Target, a DUF7674 domain-containing protein: MSTNHQDDLLAELVKIFPEFRAVWEEENEDEEFRSSSLHSVYMSFLPFVAVAHPTQKQWQLLADHLSEAVASGADRENAADTCFLEHLHQVRLNKILRPLLSKAALAYVRV

Starting antibody Fv: VH: EVQLVQSGAEVKKPGSSVKVSCKASGYNFTDSNMHWVRQAPGQGLEWIGYIDPKNGKTKYAQKFQGRVTLTSDKSTSTAYMELSSLRSEDTAVYYCAREGGFFQDFDVWGQGTTVTVSS VL: DIQMTQSPSSLSASVGDRVTITCRASEHIFYHVSWYQQKPGKVPKLLIYNVIIEQEGVPSRFSGSGSGTDFTLTISSLQPEDVATYYCQHARKNRSTFGQGTRLEIK

Predicted complex (target, then binder):
């Protein structure tokens, strides 16, 4: 049983996108750059999901995950905002995700 | 406007050192890594290394390990590349390039500094 | 380190042609592949980042694609101003590797 919040977040995203585990392991193979933060998971995840061609079901599950992270507050909300939601326009995912997000999560997405 | 302005051309003898500067403007200098890339005459782009101006962390390509030193000065928003034990094959245009943050692309490039190593 | 091998090394094409330049990685990679254009006598300019995303101001005729080991830059209709050398780049953990370049000319 993990007591590491990063491991929990990673498992949540991998459940939606199984291919992300390999991406995460590759990105974090170098111990010098290994980070334990929630931000680092989202920072690896955003570039991946931008090229992953998600199904509509995966989009909805991801939107639900992000909405729940925002609703949880604290570290989960801060990571979801600063390392994912506010960057969606940079990868042109804002239009796809905006209609699926809660009002609270939508407030972080730049137009 | 984001700009990277490099120091002028250098002519050096083999065995000496060169130090090239790259002055940044138009953004918060410590928010982005600074990379160095060179291009020998008629050749392709070759990555040298980077510096994180926030904390001074560096990483170098294996080929340059032991000969290159990257530094920066937050107060002047300037990055420096010093290459020692120069050889004729170090003759090249040396570029600084800003990392485009999240995706590790190089979105802004300096104008280049020609370093000529000749006897 | 990952090696990026471009093909072809040079090509000549006519205005209006569809041009394809390929970059092959020495091992499987997922993202952070970028493409740069360097016109004669100019500094490199970013065209495409994260495999598919066009940089601001880049003409829509430029597009990127690929996955795994094979990545492609496509110019849908070649224009005279596209004469340049094109480089792919892979970055991981802030380390960077460039392909050897592809020189594109108008015939």
């Amino acid at each position: 049983m993990s007591t590491n919040h990063q491991d929990d977040l990673l498992a949540e995203l991998v459940k939606i996108f199984p291919e992300f585990r390999a991406v995460w392991e590759e990105e974090n193979e170098d111990e010098e750059f290994r980070s334990s933060s929630l931000h680092s998971v989202y920072m690896s995840f955003l570039p991946f999901v931008a090229v992953a061609h998600p199904t509509q079901k995966q989009w909805q599950l991801l939107a639900d995950h992000l909405s729940e992270a925002v609703a949880s507050g604290a570290d989960r909300e801060n990571a979801a905002d600063t390392c994912f939601l506010e960057h969606l326009h940079q990868v042109r995912l804002n239009k796809i995700l905006r209609p699926l997000l809660s009002k609270a999560a939508l407030a972080y997405v730049r137009v | 406007e984001v700009q990277l302005v490099q120091s002028g051309a250098e002519v050096k003898k083999p065995g000496s050192s060169v130090k090239v500067s790259c002055k940044a403007s138009g953004y918060n200098f410590t928010d982005s890594n600074m990379h160095w890339v060179r291009q020998a005459p008629g050749q392709g782009l070759e990555w040298i290394g980077y510096i994180d101006p926030k904390n001074g962390k560096t990483k170098y390509a294996q080929k340059f390990q032991g000969r290159v030193t990257l530094t920066s000065d937050k107060s002047t928003s300037t990055a420096y590349m010093e290459l020692s034990s120069l050889r004729s094959e170090d003759t090249a245009v040396y570029y600084c390039a800003r990392e485009g943050g999240f995706f590790q692309d190089f979105d802004v490039w300096g104008q280049g500094t020609t370093v000529t190593v000749s006897s | 380190d990952i090696q990026m091998t471009q093909s072809p090394s040079s090509l000549s094409a006519s205005v209006g042609d569809r041009v394809t330049i390929t970059c092959r990685a020495s091992e499987h990679i997922f993202y952070h592949v970028s493409w740069y254009q360097q016109k004669p006598g100019k500094v490199p300019k970013l065209l495409i980042y994260n495999v598919i995303i066009e940089q601001e101001g880049v003409p829509s005729r430029f597009s990127g694609s690929g996955s795994g080991t094979d990545f492609t830059l496509t110019i849908s209709s070649l224009q005279p101003e596209d004469v340049a050398t094109y480089y792919c780049q892979h970055a991981r953990k802030n380390r960077s590797t460039f392909g050897q370049g592809t020189r594109l000319e108008i015939k």

The site is mostly helical. It pairs a largely nonpolar surface (Val23, Met43, Leu46, Pro47, Phe48, Val51, Val91) with an acidic stretch from Glu26 to Glu32, beside Phe33. All structures and effects on binding here are computed, not measured. Numbering is sequential along each chain, not by an antibody scheme, and residues without a heavy-chain or light-chain label are the target's.

## Mutant 1

The light chain takes phenylalanine in place of Tyr31 and leucine in place of both Ile53 and Glu54. The tyrosine rests against target Val23, Pro47 and Phe48 and hydrogen-bonds to Glu27, the isoleucine touches Val91, and the glutamate's backbone bonds to Arg92.

As a result of these substitutions, predicted affinity increases, and the mutant becomes the incumbent. Phenylalanine gives up the Glu27 bond and reaches Val51, while the leucines preserve the earlier contacts. Shedding a hydroxyl may suit this nonpolar patch, though that change is not isolated.

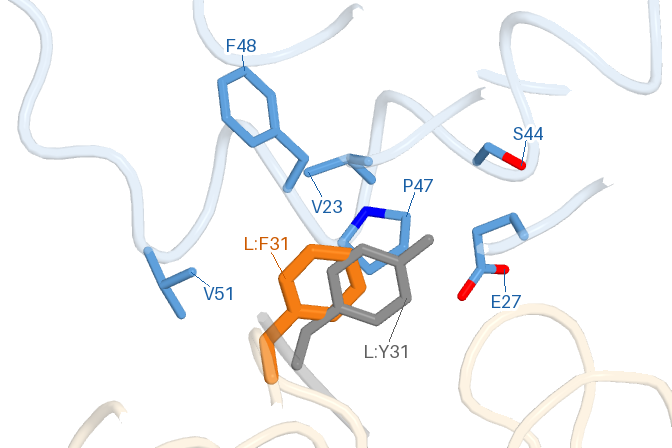
Phenylalanine (orange) in place of light-chain Tyr31 (gray), with target residues including Val23, Glu27, Phe48 and Val51 in blue. Here and below, any dashes link polar atoms that lie close in one sampled model; the description keeps to bonds found in a majority of the models.

## Mutant 2

Histidine goes in place of light-chain Tyr49, a framework residue hydrogen-bonded to the Gln90 backbone, and methionine in place of light-chain Leu53, which touches Val91.

This mutant falls far short of the incumbent in predicted binding. It cannot be placed reliably on the target, so its contacts are unknown. The shorter histidine may fail to reach Gln90.

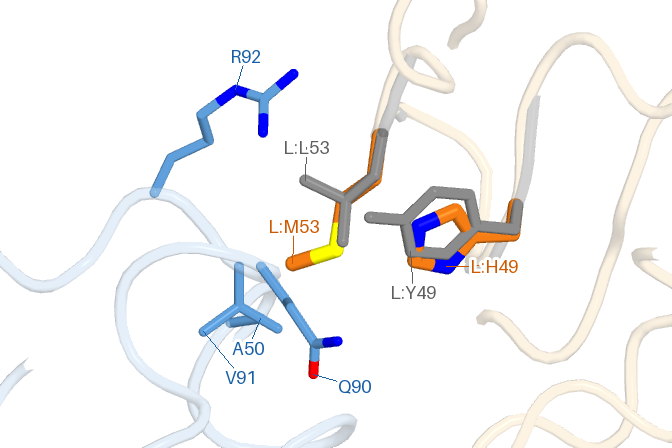
Histidine and methionine in place of light-chain Tyr49 and Leu53, overlaid on the earlier pose near target Gln90, Val91 and Arg92.

## Mutant 3

Histidine goes in place of heavy-chain Ser32, which has no lasting target contact, and arginine in place of light-chain His32, which hydrogen-bonds to Glu27.

Think of the pair as an upgrade to predicted binding; both carry forward. The new histidine stays clear of the target, while arginine forms a salt bridge with Glu27, making charge pairing the likelier cause.

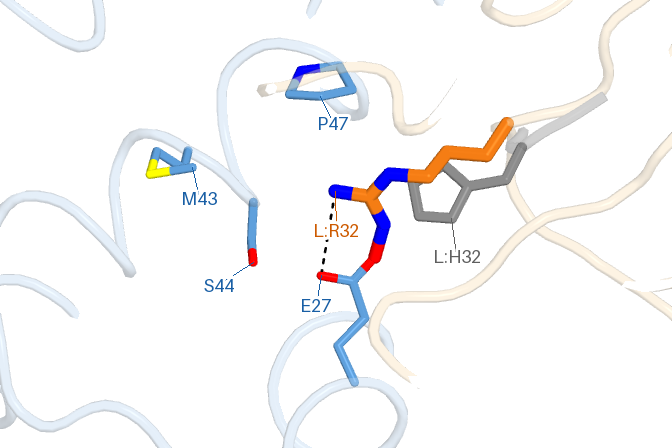
Arginine in place of light-chain His32, near target Glu27, Met43, Ser44 and Pro47.

## Mutant 4

Isoleucine goes in place of heavy-chain Phe102, which lies against Met43, Cys83 and His87. Tyrosine goes in place of light-chain Arg32, the Glu27 partner, and leucine in place of light-chain Ile52, which touches target Val51.

Owing to these substitutions, the modelled complex weakens, and the incumbent stays. Isoleucine meets Met43 and Leu46 but misses Cys83 and His87, tyrosine offers Glu27 an uncharged hydrogen bond, and leucine still touches Val51. The lost ring or the lost charge could be responsible.

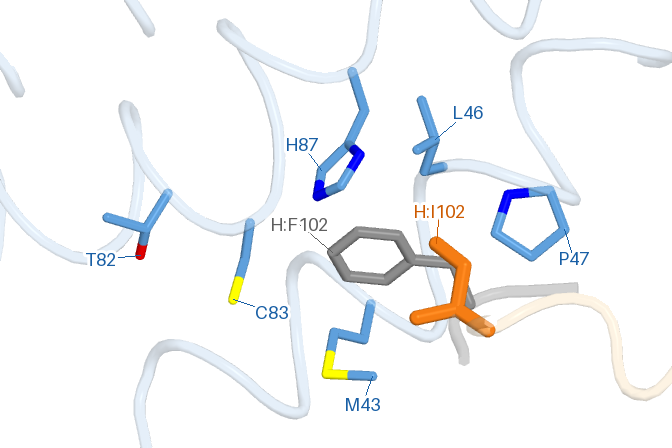
Isoleucine in place of heavy-chain Phe102, near target Met43, Leu46, Cys83 and His87.

## Mutant 5

The sole substitution is tryptophan in place of light-chain Phe30, which sits against Glu19 and Val23.

With tryptophan present, the target is predicted to be engaged better than by the incumbent, so it is kept. It retains both contacts and adds a hydrogen bond to Glu26. The indole NH, a donor that phenylalanine lacks, plausibly explains the gain.

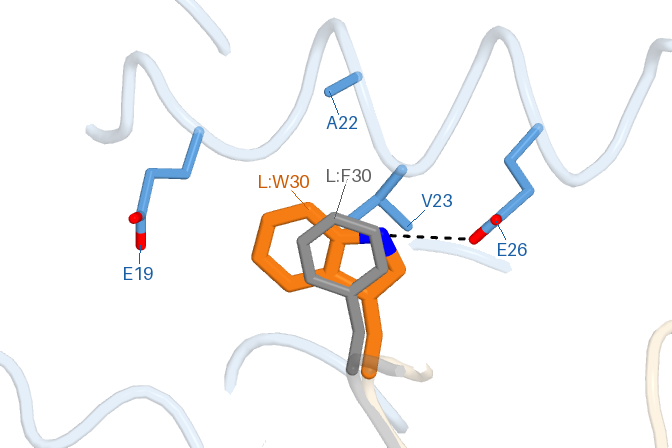
Tryptophan in place of light-chain Phe30, near target Glu19, Ala22, Val23 and Glu26.

## Mutant 6

Histidine goes in place of heavy-chain Phe102, which contacts Met43, Leu46, Cys83 and His87. Arginine goes in place of light-chain Tyr49, the Gln90 partner, and serine in place of light-chain Asn94, which touches Phe33.

There is reason to expect weaker binding from this set, and it is dropped. The antibody adopts a different pose: histidine bonds to Asn28 and touches Ser40, arginine only grazes Met43, and serine loses contact. Polar replacements for two aromatic anchors may destabilize the original arrangement.

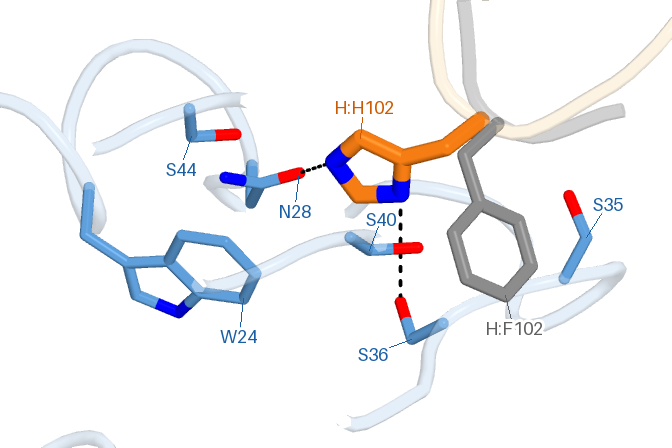
Histidine in place of heavy-chain Phe102, with the old binder overlaid on the new pose near target Asn28 and Ser40.

## Mutant 7

Proline goes in place of heavy-chain Phe102, which spans Met43, Leu46, Cys83 and His87. Leucine goes in place of light-chain Val33, which has no steady contact, and tyrosine in place of light-chain Asn94, next to target Phe33.

As a result, computed affinity decreases, and the incumbent stands. Proline reaches only Met43, leucine stays off the target, and tyrosine keeps the Phe33 contact. Reduced coverage around Cys83 and His87 is a likely cost.

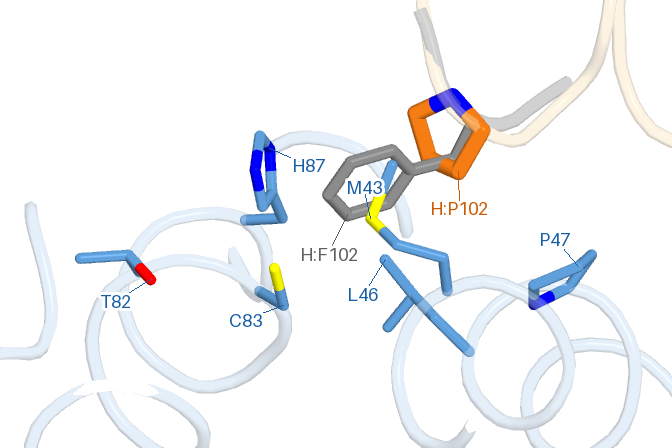
Proline in place of heavy-chain Phe102, near target Met43, Leu46, Cys83 and His87.

## Mutant 8

Tryptophan goes in place of heavy-chain Phe103, which touches Pro47 and Val91, and threonine in place of light-chain Phe31, which nestles among Val23, Glu27, Pro47 and Phe48.

The binder carrying both is predicted to underperform the incumbent by a wide margin. The pose shifts, taking tryptophan to Met43 and His87 and breaking the Gln90 bond. Threonine bonds to Glu27 but leaves Val23 and Phe48. Extra bulk at one position and lost nonpolar surface at the other may both contribute.

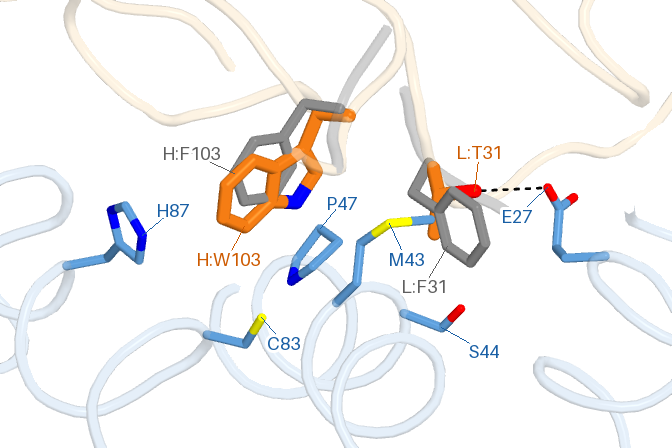
Threonine in place of light-chain Phe31 and tryptophan in place of heavy-chain Phe103, with the old binder overlaid on the new pose near target Glu27, Met43, Pro47 and His87.

## Mutant 9

Threonine goes in place of heavy-chain Lys57, which touches Phe33. Tyrosine goes in place of light-chain Phe31, on the patch around Phe48, and asparagine in place of light-chain Arg92, which salt-bridges Glu26 and Glu29.

Think of this set as a large downgrade to predicted binding; it is not kept. Threonine still touches Phe33 and tyrosine adds hydrogen bonds to Glu27 and the Ser44 backbone, but asparagine loses both salt bridges. The missing charge and the restored hydroxyl are both suspects.

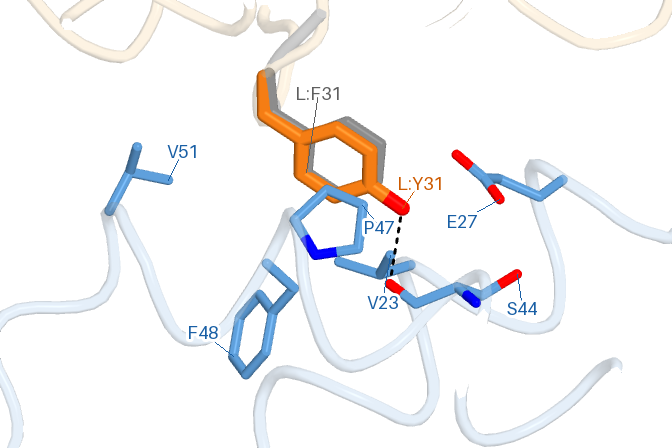
Tyrosine in place of light-chain Phe31, near target Val23, Glu27, Ser44 and Phe48.

## Mutant 10

The light chain takes serine in place of both Asn50 and Asn94, and aspartate in place of Ile52. The first asparagine bonds to the target's Pro47 backbone, the second touches Phe33, and the isoleucine touches Val51.

The modelled complex stays about as strong as before, so the incumbent remains. The serines largely give up those contacts, while aspartate salt-bridges target Arg92. Gains and losses may cancel, or these contacts may matter little.

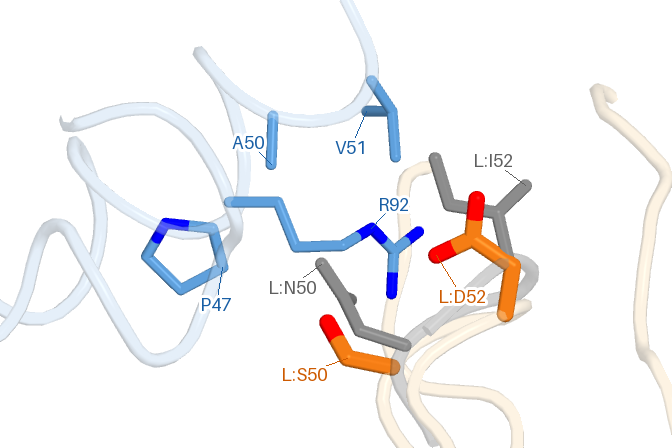
Serine and aspartate in place of light-chain Asn50 and Ile52, near target Pro47, Val51 and Arg92.

## Mutant 11

Tryptophan goes in place of light-chain Phe31, which contacts Val23, Glu27, Pro47 and Phe48, and glutamine in place of light-chain Arg32, which salt-bridges Glu27.

With these in place, predicted engagement is far worse than the incumbent's. Tryptophan keeps the contacts and adds Val51, while glutamine only hydrogen-bonds to Glu27. Lost charge pairing or an oversized ring could outweigh the added packing.

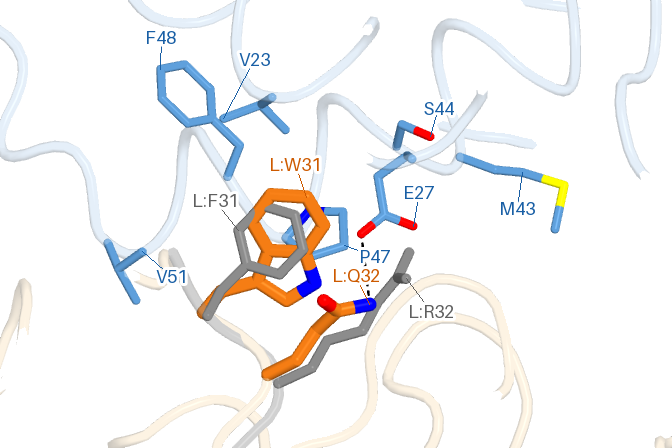
Tryptophan and glutamine in place of light-chain Phe31 and Arg32, near target Val23, Glu27, Phe48 and Val51.

## Mutant 12

Arginine goes in place of heavy-chain Lys57, beside Phe33. Methionine goes in place of light-chain Phe31, on the Phe48 patch, and serine in place of light-chain Ile52, against target Val51.

There is reason to expect that these make binding stronger, and all three carry forward. Arginine adds a bond to the Glu32 backbone, methionine keeps the ring's contacts, serine leaves the target, and light-chain Trp30 gains Ala22. Flexible methionine may fit the patch more comfortably, but it cannot be credited alone.

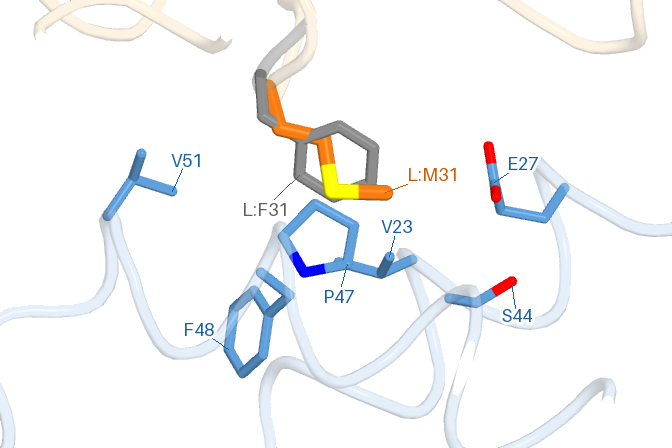
Methionine in place of light-chain Phe31, near target Val23, Glu27, Pro47 and Phe48.

## Mutant 13

The only change is tyrosine in place of light-chain Met31, which touches Val23, Glu27, Pro47 and Phe48.

As a result, predicted affinity drops sharply, and methionine stays. Tyrosine keeps those contacts, adds Val51, and bonds to Glu27 and the Ser44 backbone, so its contacts do not explain the loss. Burying a hydroxyl on a rigid ring may cost more than the bonds repay.

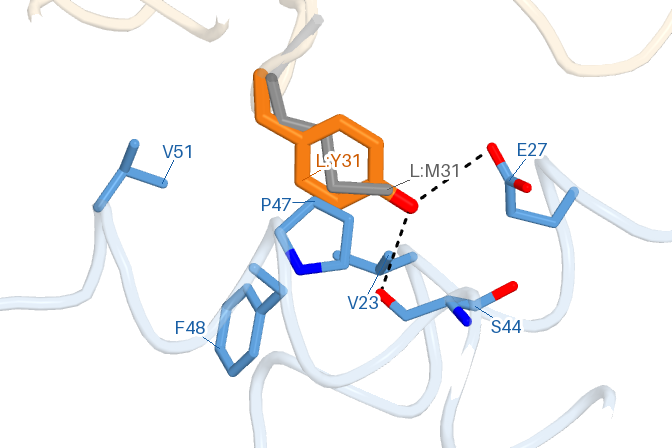
Tyrosine in place of light-chain Met31, near target Glu27, Ser44, Phe48 and Val51.

## Mutant 14

Lysine returns in place of heavy-chain Arg57, which bonds to the Glu32 backbone and touches Phe33.

This binder roughly matches the incumbent in predicted binding, and arginine is retained. Lysine makes the same contacts, suggesting that the gain in mutant 12 comes from its light-chain substitutions.

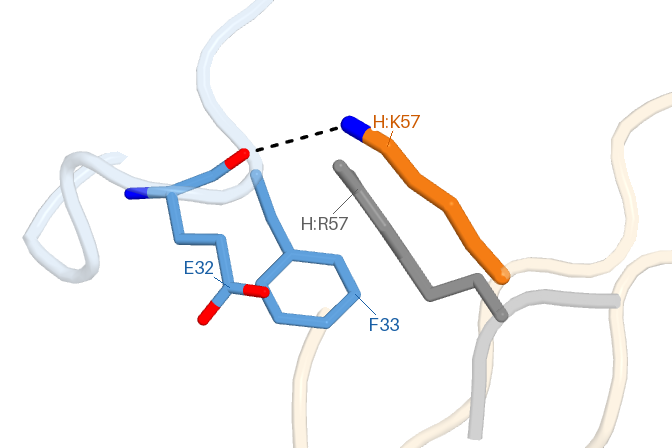
Lysine in place of heavy-chain Arg57, near target Glu32 and Phe33.

## Mutant 15

Valine goes in place of heavy-chain Arg57, the partner of Glu32 and Phe33.

Think of it as about neutral for predicted binding; the incumbent is unchanged. Valine touches Phe33 without the Glu32 bond, so neither that bond nor the charge appears essential.

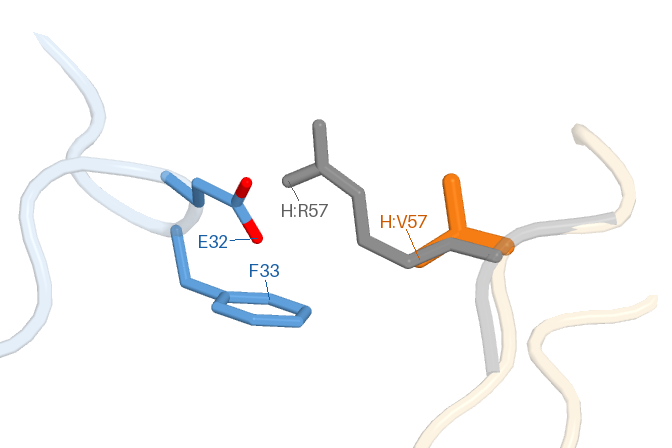
Valine in place of heavy-chain Arg57, near target Glu32 and Phe33.

## What the predictions favor

The best design is mutant 12, predicted to bind far better than the start: VH: EVQLVQSGAEVKKPGSSVKVSCKASGYNFTDHNMHWVRQAPGQGLEWIGYIDPKNGRTKYAQKFQGRVTLTSDKSTSTAYMELSSLRSEDTAVYYCAREGGFFQDFDVWGQGTTVTVSS VL: DIQMTQSPSSLSASVGDRVTITCRASEHIWMRVSWYQQKPGKVPKLLIYNVSLLQEGVPSRFSGSGSGTDFTLTISSLQPEDVATYYCQHARKNRSTFGQGTRLEIK

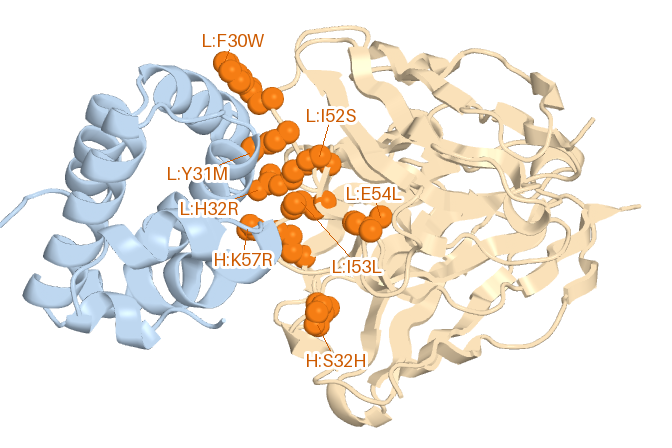
The final complex, with the target pale blue, the binder pale orange and side chains that differ from the start as orange spheres.

On the nonpolar surface, the predictions favor methionine at light-chain 31 and phenylalanines at heavy-chain 102 and 103, with light-chain Tyr49 bonding to the Gln90 backbone. Along the acidic stretch they favor an aromatic donor, light-chain Trp30, and positive charges at light-chain 32 and 92. Of these positions, only light-chain 30 and 31 are tested alone. Heavy-chain 57 tolerates varied side chains, and light-chain 52 appears to as well.

The predictions argue most clearly against tyrosine at light-chain 31, despite its extra hydrogen bonds. More tentatively, they argue against replacing the heavy-chain phenylalanines or light-chain Tyr49, and against neutralizing the arginines that face target Glu26 and Glu27.